Biochemist: The target is a bacterial GTP pyrophosphokinase: MIPYQKSKEIEKAIVFLVQAISTSGNNPKPVILHSILVGLSLTKLNYPIHVAQAGFLHDTIEDSKTNIENIKKQFGDKVAKIVAACTYDRSIQNKTEQYKDAVRRAAEAGKDALIVMAADLIQNEPYYNQEDFTQYPWDKMTYFLGFAESVLKNEPIWKNLEIIKQKVHDAHQK

The starting minibinder is: GRRRDDDLDFFVRLLYRAFRELFELGPDFRVFTKLLFKAFLKSMPGFDSKEVLKRFEALSDDDELDGFRDFFEAFLR

Predicted starting complex, target first:
């Protein structure tokens, strides 16, 4: 159970996320569930409020009309910096290189951005579990780990990331 | 089609997981269940809300968390 004051700050991020996605017109799938699970996982691991908030909000620029100034105004510079680092550069055509670009920018932004990206990778698990992780993008996982291992290996989230890493590795050793 | 039925089951299971996480964080988080459910329905155009609710209720039927029972009682009023 988290303190009441922290739950109010988490509430603020959840409400913002719901409003942003509800007005976006994104119909292919309920992206809100992924973002909720990312933010809740960081909350459950007792990360600082700004890290949990960034988790809830990490895709709002990508998936809605939200811009970085909206996030900065409502949640401050720390949250805005993380979300900006997690937002893809759409001018990069290759999806794998687009992801790698975001990883590099997250590493430059610092440990908190890498933590949020790790939570994102972990919460992708349900989307790939139905096919025993055979479709999980191994190249993206290995690239992320190249930046994240030395930075995150002592973080609470690392144990959860290692579980997913092992599943993906096992699926690609055929 | 049949692909849409599989997608509905998948997303209802994700919604169930999100509700469980909210309940485990504590009672202050239960208030968001209506907000989250309504946002989920909006993101699922073309699905009957009664069908979504029926599948969600069936999935949570064996769950011992009081939060699910409270949600269904409050939501159906």

How does it sit?

Structural biologist: Two binder helices lie across a largely helical, hydrophobic surface. The first reaches target Leu33, Leu37, Leu40 and Pro126, with salt bridges to target Glu125 and Lys44. The second runs from the target's N-terminus past its Ile14 and Val18 to its Pro30. Every structure and binding effect here comes from computation, not experiment.

Biochemist: The first step is L25Q. Binder Leu25, in the first helix, rests against target Thr43 and Lys44. Is the swap predicted to reduce binding?

Structural biologist: Yes, sharply, and no reliable pose emerges. A polar amide probably cannot replace leucine's hydrophobic contact.

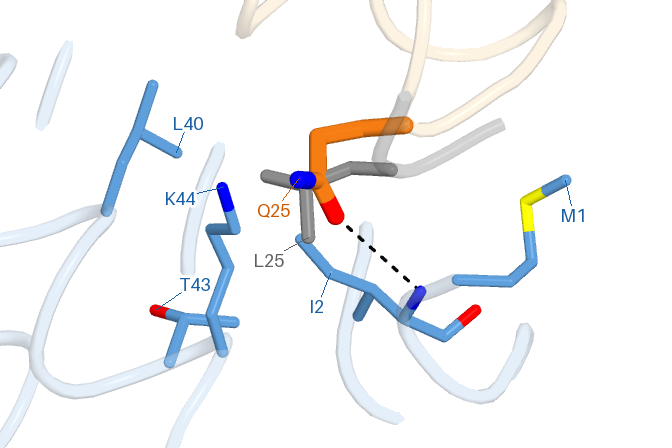
L25Q near target Thr43 and Lys44, with the old side chain gray, the new one orange and target residues blue. Throughout, dashed lines are the polar contacts of just the one model drawn; the text counts only contacts that most of the models share.

Biochemist: My budget only covers predicted improvements. Does F11L qualify? Binder Phe11, also in the first helix, touches target Pro30.

Structural biologist: It doesn't; modelled binding goes down and the pose is uncertain. Leucine may lack the broad face that suits proline's ring.

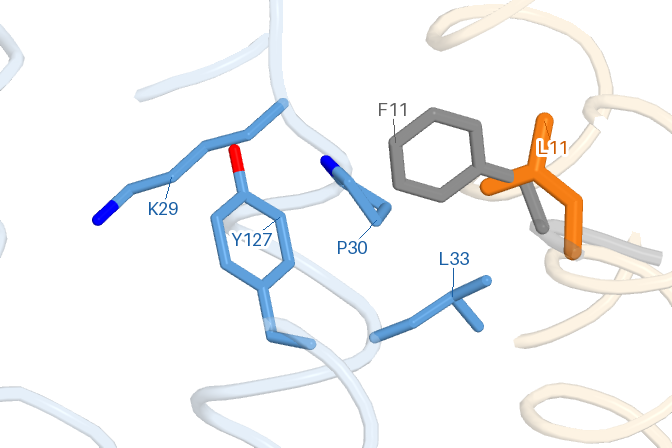
F11L beside target Pro30 and Leu33.

Biochemist: In the second helix, binder Phe29 meets target Ile2, Ser7 and Ile10, and binder Leu35 meets target Val18. Do F29W and L35V together improve or worsen predicted binding?

Structural biologist: They worsen it, leaving no dependable pose. Tryptophan could be too bulky or valine too short. We stay with the starting design.

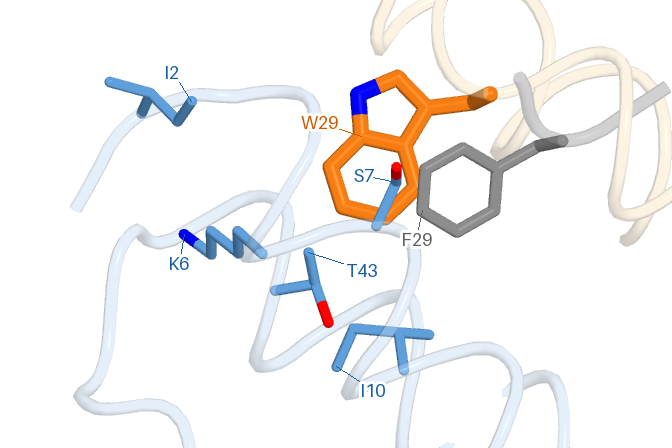
F29W among target Ile2, Ser7 and Ile10.

Biochemist: Next come A18V and F40V. Binder Ala18, in the first helix, grazes target Ile36, Leu37 and Leu40; binder Phe40, in the second, covers target Pro30 and Leu33. Does the pair reduce modelled binding?

Structural biologist: No, it increases it greatly, making this the working design. Binder Val18 nestles against target Leu33, Ile36 and Leu37, while binder Val40 keeps Leu33. Binder Phe11 gains that leucine too, and binder Phe10 and Leu14 reach target Pro30. Filling a gap while trimming a ring may seat the helices better, though neither swap can take sole credit.

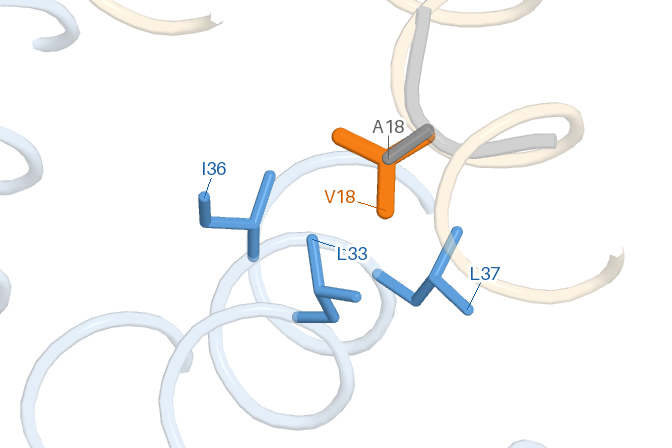
A18V against target Leu33, Ile36 and Leu37.

Biochemist: Binder Phe32, in the second helix, lies against target Glu11, Ile14 and Val15. Does F32P earn a place in my budget?

Structural biologist: No, predicted binding falls. Of those target residues, proline keeps only Glu11. It probably strains the helix as well as covering less.

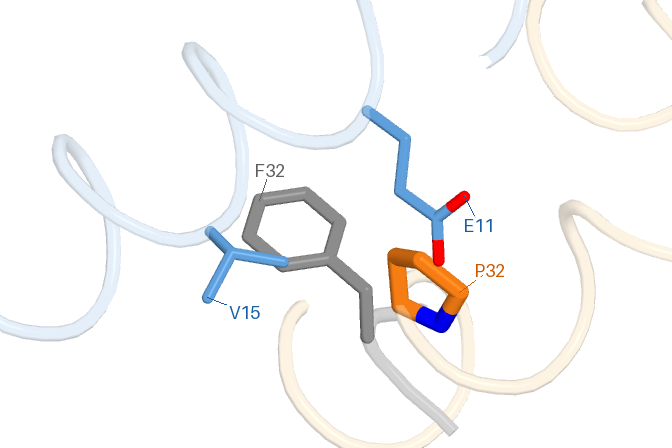
F32P near target Glu11 and Val15, with the old binder laid onto the new pose.

Biochemist: Binder Phe11 now touches target Leu33, and binder Met44, in a loop, skims target Asn27. Are F11I and M44T expected to help or hurt?

Structural biologist: Hurt, badly. Both new side chains meet target Lys29, and position 11 lets go of Leu33. Losing the ring is a plausible cause, given F11L, but threonine could contribute.

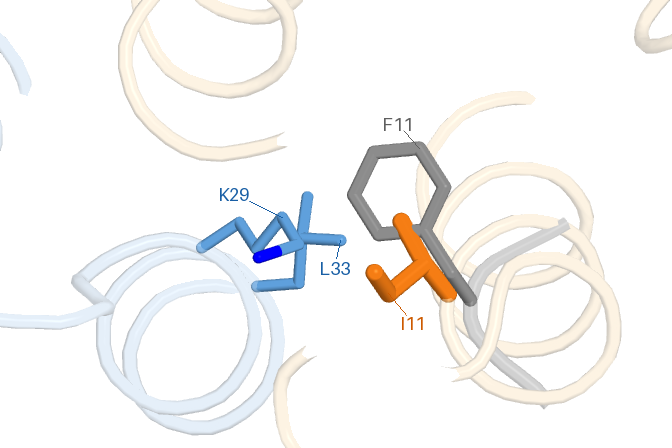
F11I with target Lys29 and Leu33.

Biochemist: Binder Phe29 currently contacts target Ile2, Ser7, Ile10 and Glu11. Does F29Y weaken computed binding?

Structural biologist: Yes, greatly. Tyrosine retains only target Ser7. Its hydroxyl probably fits poorly in a snug site lined by isoleucines.

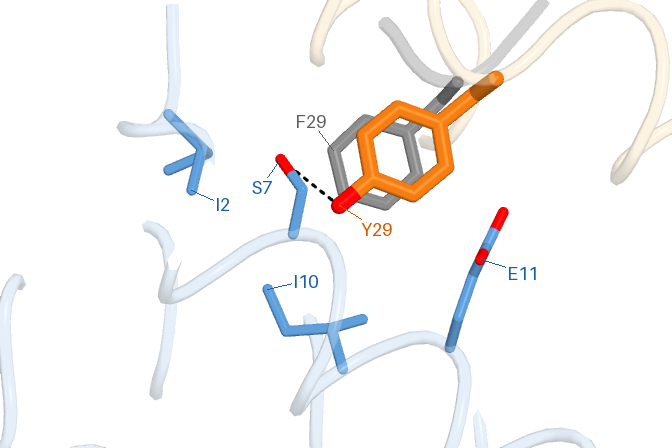
F29Y among target Ile2, Ser7, Ile10 and Glu11.

Biochemist: Would F10V with F11L qualify as a predicted gain? In the first helix, binder Phe10 touches target Pro30, Pro126 and Tyr127, while binder Phe11 touches target Leu33.

Structural biologist: It wouldn't; modelled binding drops. The valine holds only target Tyr127, and the leucine just brushes target Pro30 and Leu33. The smaller side chains seem unable to span this patch.

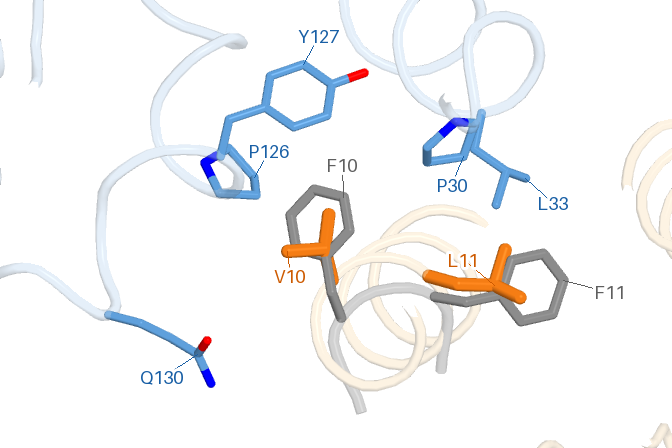
F10V and F11L near target Pro30, Leu33, Pro126 and Tyr127.

Biochemist: Now R17E, E21R, F29L and F32Y. In the first helix, binder Arg17 touches target Leu37 and pairs with target Glu125, and binder Glu21 pairs with target Lys44. Binder Phe29 and Phe32 cover the target stretch from Ile2 to Val15. Better or worse?

Structural biologist: Far worse in the prediction, with no trustworthy pose. The charge reversals could turn attraction into repulsion, but the ring swaps may matter too.

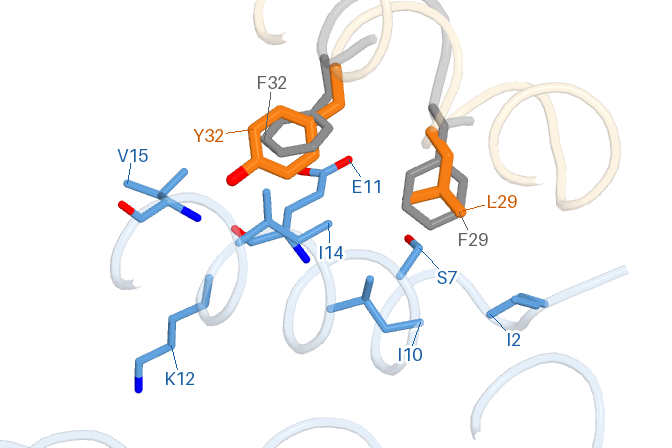
F32Y and F29L near target Ile2, Ile10, Glu11 and Ile14, with the variant laid onto the earlier design's pose.

Biochemist: Binder Asp28, early in the second helix, lightly touches target Ile2, Tyr4, Ser7 and Glu11. Does D28L reduce binding?

Structural biologist: No, predicted binding holds. Leucine settles against target Tyr4 and Ser7 without a clear benefit, perhaps because this spot is peripheral. The working design keeps aspartate.

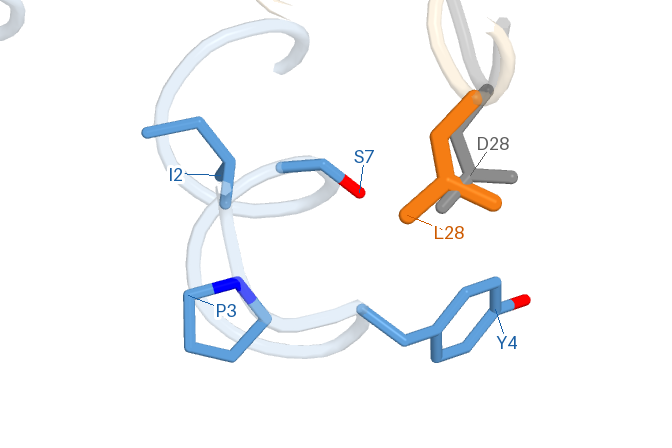
D28L beside target Tyr4 and Ser7.

Biochemist: Back to binder Phe32, against target Glu11, Ile14 and Val15. Is F32L worth my budget?

Structural biologist: It is; computed binding goes up, and the swap joins the working design. Leucine concentrates on target Ile14. Elsewhere, binder Leu25 gains a backbone hydrogen bond with target Ile2, and binder Arg17 hydrogen-bonds to target Gln123. Unlike proline, leucine suits a helix, and its smaller size may let the binder settle.

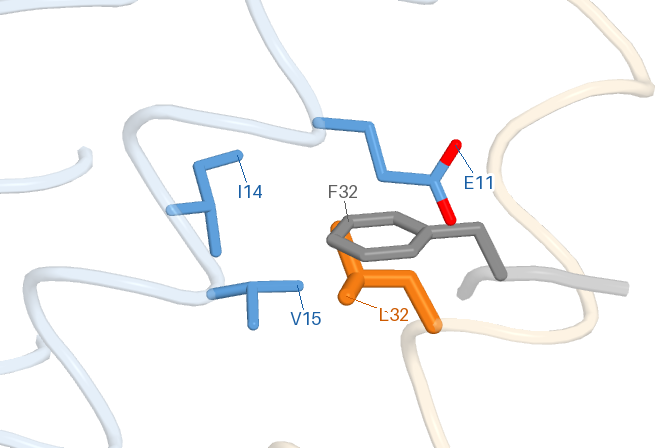
F32L near target Glu11, Ile14 and Val15.

Biochemist: This step combines L15F, R17Y, E24N and L32R. Binder Leu15 touches target Leu33, and binder Arg17 engages target Leu37, Gln123 and Glu125. Binder Glu24 grazes target Lys44, and binder Leu32 meets target Ile14. Which way does predicted binding move?

Structural biologist: Steeply down, and the pose is unresolved. Removing a salt bridge and putting charge against isoleucine are both suspects, but neither is isolated.

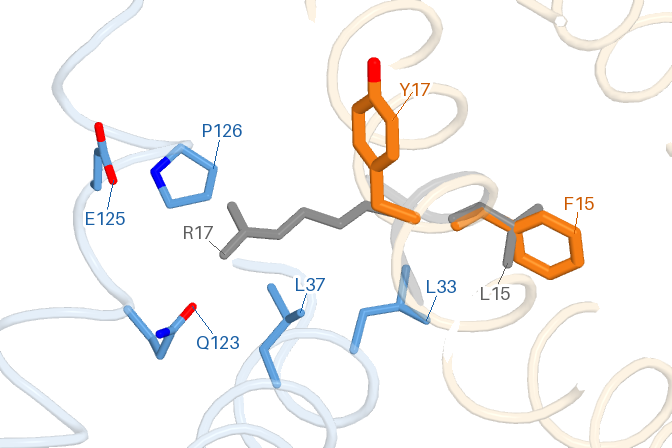
R17Y and L15F near target Leu33, Leu37, Gln123 and Glu125.

Biochemist: Binder Glu21 forms a salt bridge with target Lys44. Does E21N alone lower modelled binding?

Structural biologist: Yes, by a lot. Asparagine hydrogen-bonds to that lysine, but contacts with target Gln123, Val18 and Ile32 disappear elsewhere. Losing the charge pair may loosen this particular design.

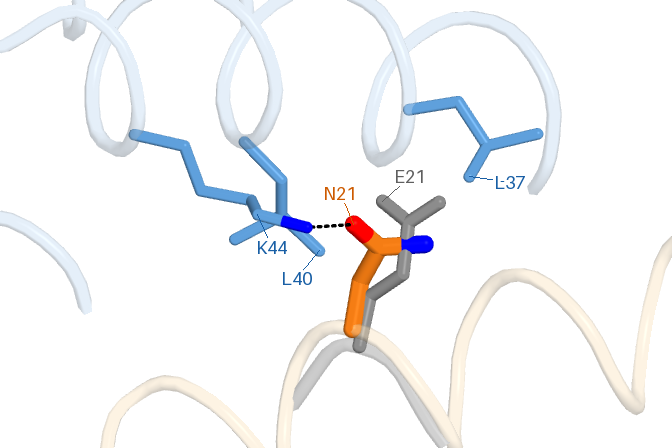
E21N with target Leu37, Leu40 and Lys44.

Biochemist: Does F29V qualify for funding? Binder Phe29 sits among target Ile2, Ser7 and Ile10.

Structural biologist: It doesn't; predicted binding plunges. Valine makes no lasting contact, and binder Pro27 loses target Met1. Valine is probably too short for this site.

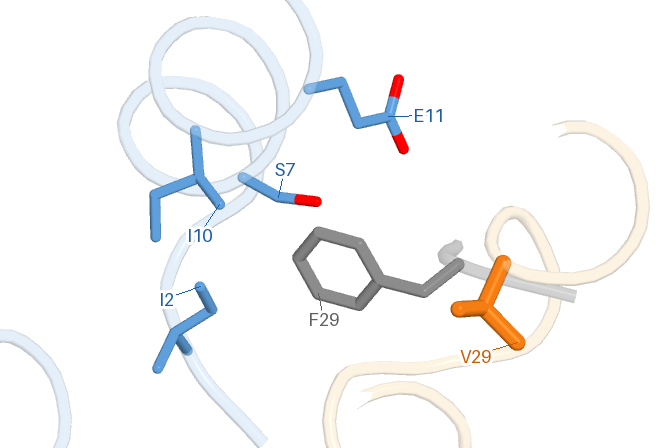
F29V near target Ile2, Ser7 and Ile10.

Biochemist: In the second helix, binder Leu36 touches target Ile36, and binder Ser43 skims target Asn27 and Ile32. Do L36M and S43A improve or worsen things?

Structural biologist: They greatly worsen expected binding. Methionine keeps target Ile36, and alanine grazes target Ser22 and Ile32. Distant contacts with target Thr43, Gln123 and Gln130 fade, but the local changes don't explain so large a drop.

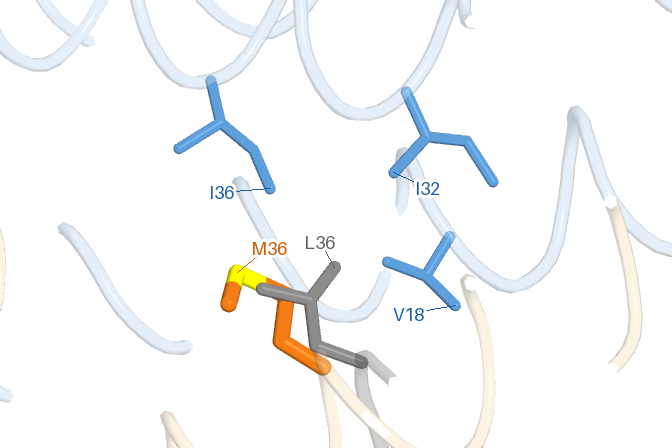
L36M near target Val18, Ile32 and Ile36.

Biochemist: Binder Ala39, in the second helix, touches target Val18, and binder Met44 brushes the target loop from Asn27 to Pro30. Do A39V and M44Y reduce binding?

Structural biologist: No, it holds in the model. Valine keeps target Val18, while tyrosine meets target Pro30 and hydrogen-bonds to the backbone of target Val31. Losses elsewhere, including the backbone bond to target Ile2, may offset that. Neither swap is kept.

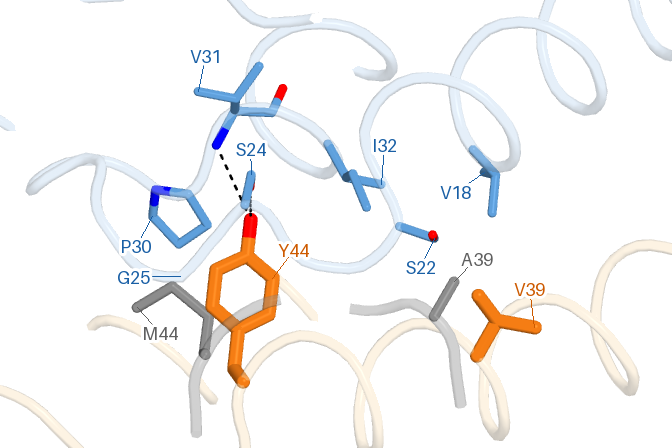
M44Y and A39V near target Val18, Pro30 and Val31.

Biochemist: Binder Phe10 now contacts target Pro126, Tyr127 and Gln130. Does F10L make the budget?

Structural biologist: No, computed binding declines. Leucine keeps the first two but misses target Gln130, and the backbone bond to target Ile2 goes. The ring's reach probably helps steady the pose.

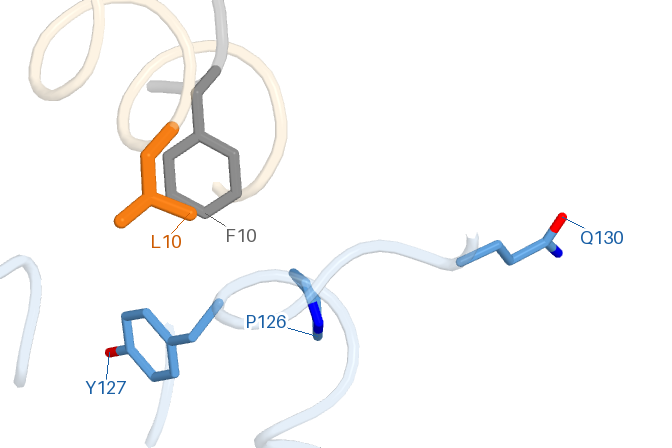
F10L beside target Pro126, Tyr127 and Gln130.

Biochemist: Consider D6R, E21N, A39G and M44H. Binder Asp6, in the first helix, has no stable target contact. Binder Glu21 pairs with target Lys44, binder Ala39 touches target Val18, and binder Met44 skims the target's Pro30 loop. Does the set improve or worsen predicted binding?

Structural biologist: It improves it, so all are kept. Binder His44 rests on target Pro30, and binder Asn21 both hydrogen-bonds to and leans on target Lys44. Binder Gly39 only grazes target Val18 and Ile32, and binder Arg6 makes no sustained contact. Since E21N alone fared badly, its companions apparently compensate or change its setting; the contacts don't reveal how.

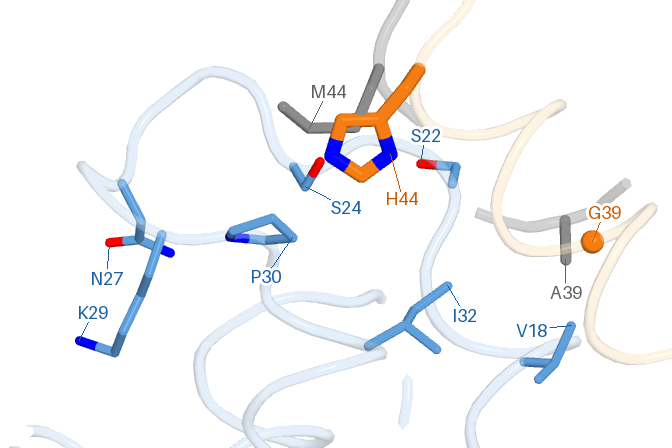
M44H and A39G near target Val18, Pro30 and Ile32.

Biochemist: Which design is best overall?

Structural biologist: That last one, with a confident modelled interface and predicted binding far above the start: GRRRDRDLDFFVRLLYRVFRNLFELGPDFRVLTKLLFKGVLKSHPGFDSKEVLKRFEALSDDDELDGFRDFFEAFLR

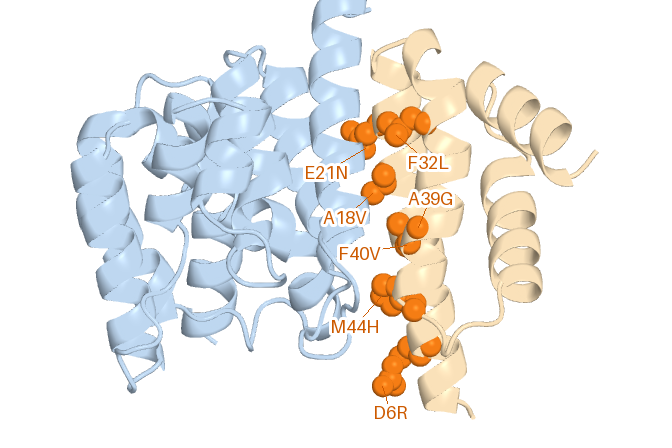
The final complex, with the target pale blue, the binder pale orange and side chains that differ from the start as orange spheres.

Biochemist: So what does this target want?

Structural biologist: The predictions favor closely fitted hydrophobic side chains. Keep phenylalanine at binder position 29 for target Ile2 and Ile10, at 10 for target Pro126 and Tyr127, and at 11 for target Pro30 and Leu33. Leucine suits binder position 25 by target Thr43, and 32 by target Ile14. Valines at binder positions 18 and 40, favored as a pair, join binder Leu14 and Leu15 around target Leu33.

Among the polar contacts, the best design retains binder Arg17 opposite target Glu125, and binder Glu24 opposite target Lys44. Asparagine at binder position 21 is favored only alongside its companion swaps.

In the binder, the predictions argue against shrinking the rings at 10 and 11, tyrosine or valine at 29, glutamine at 25 and proline at 32. Extra contact at 28 or 44 does not guarantee a predicted gain.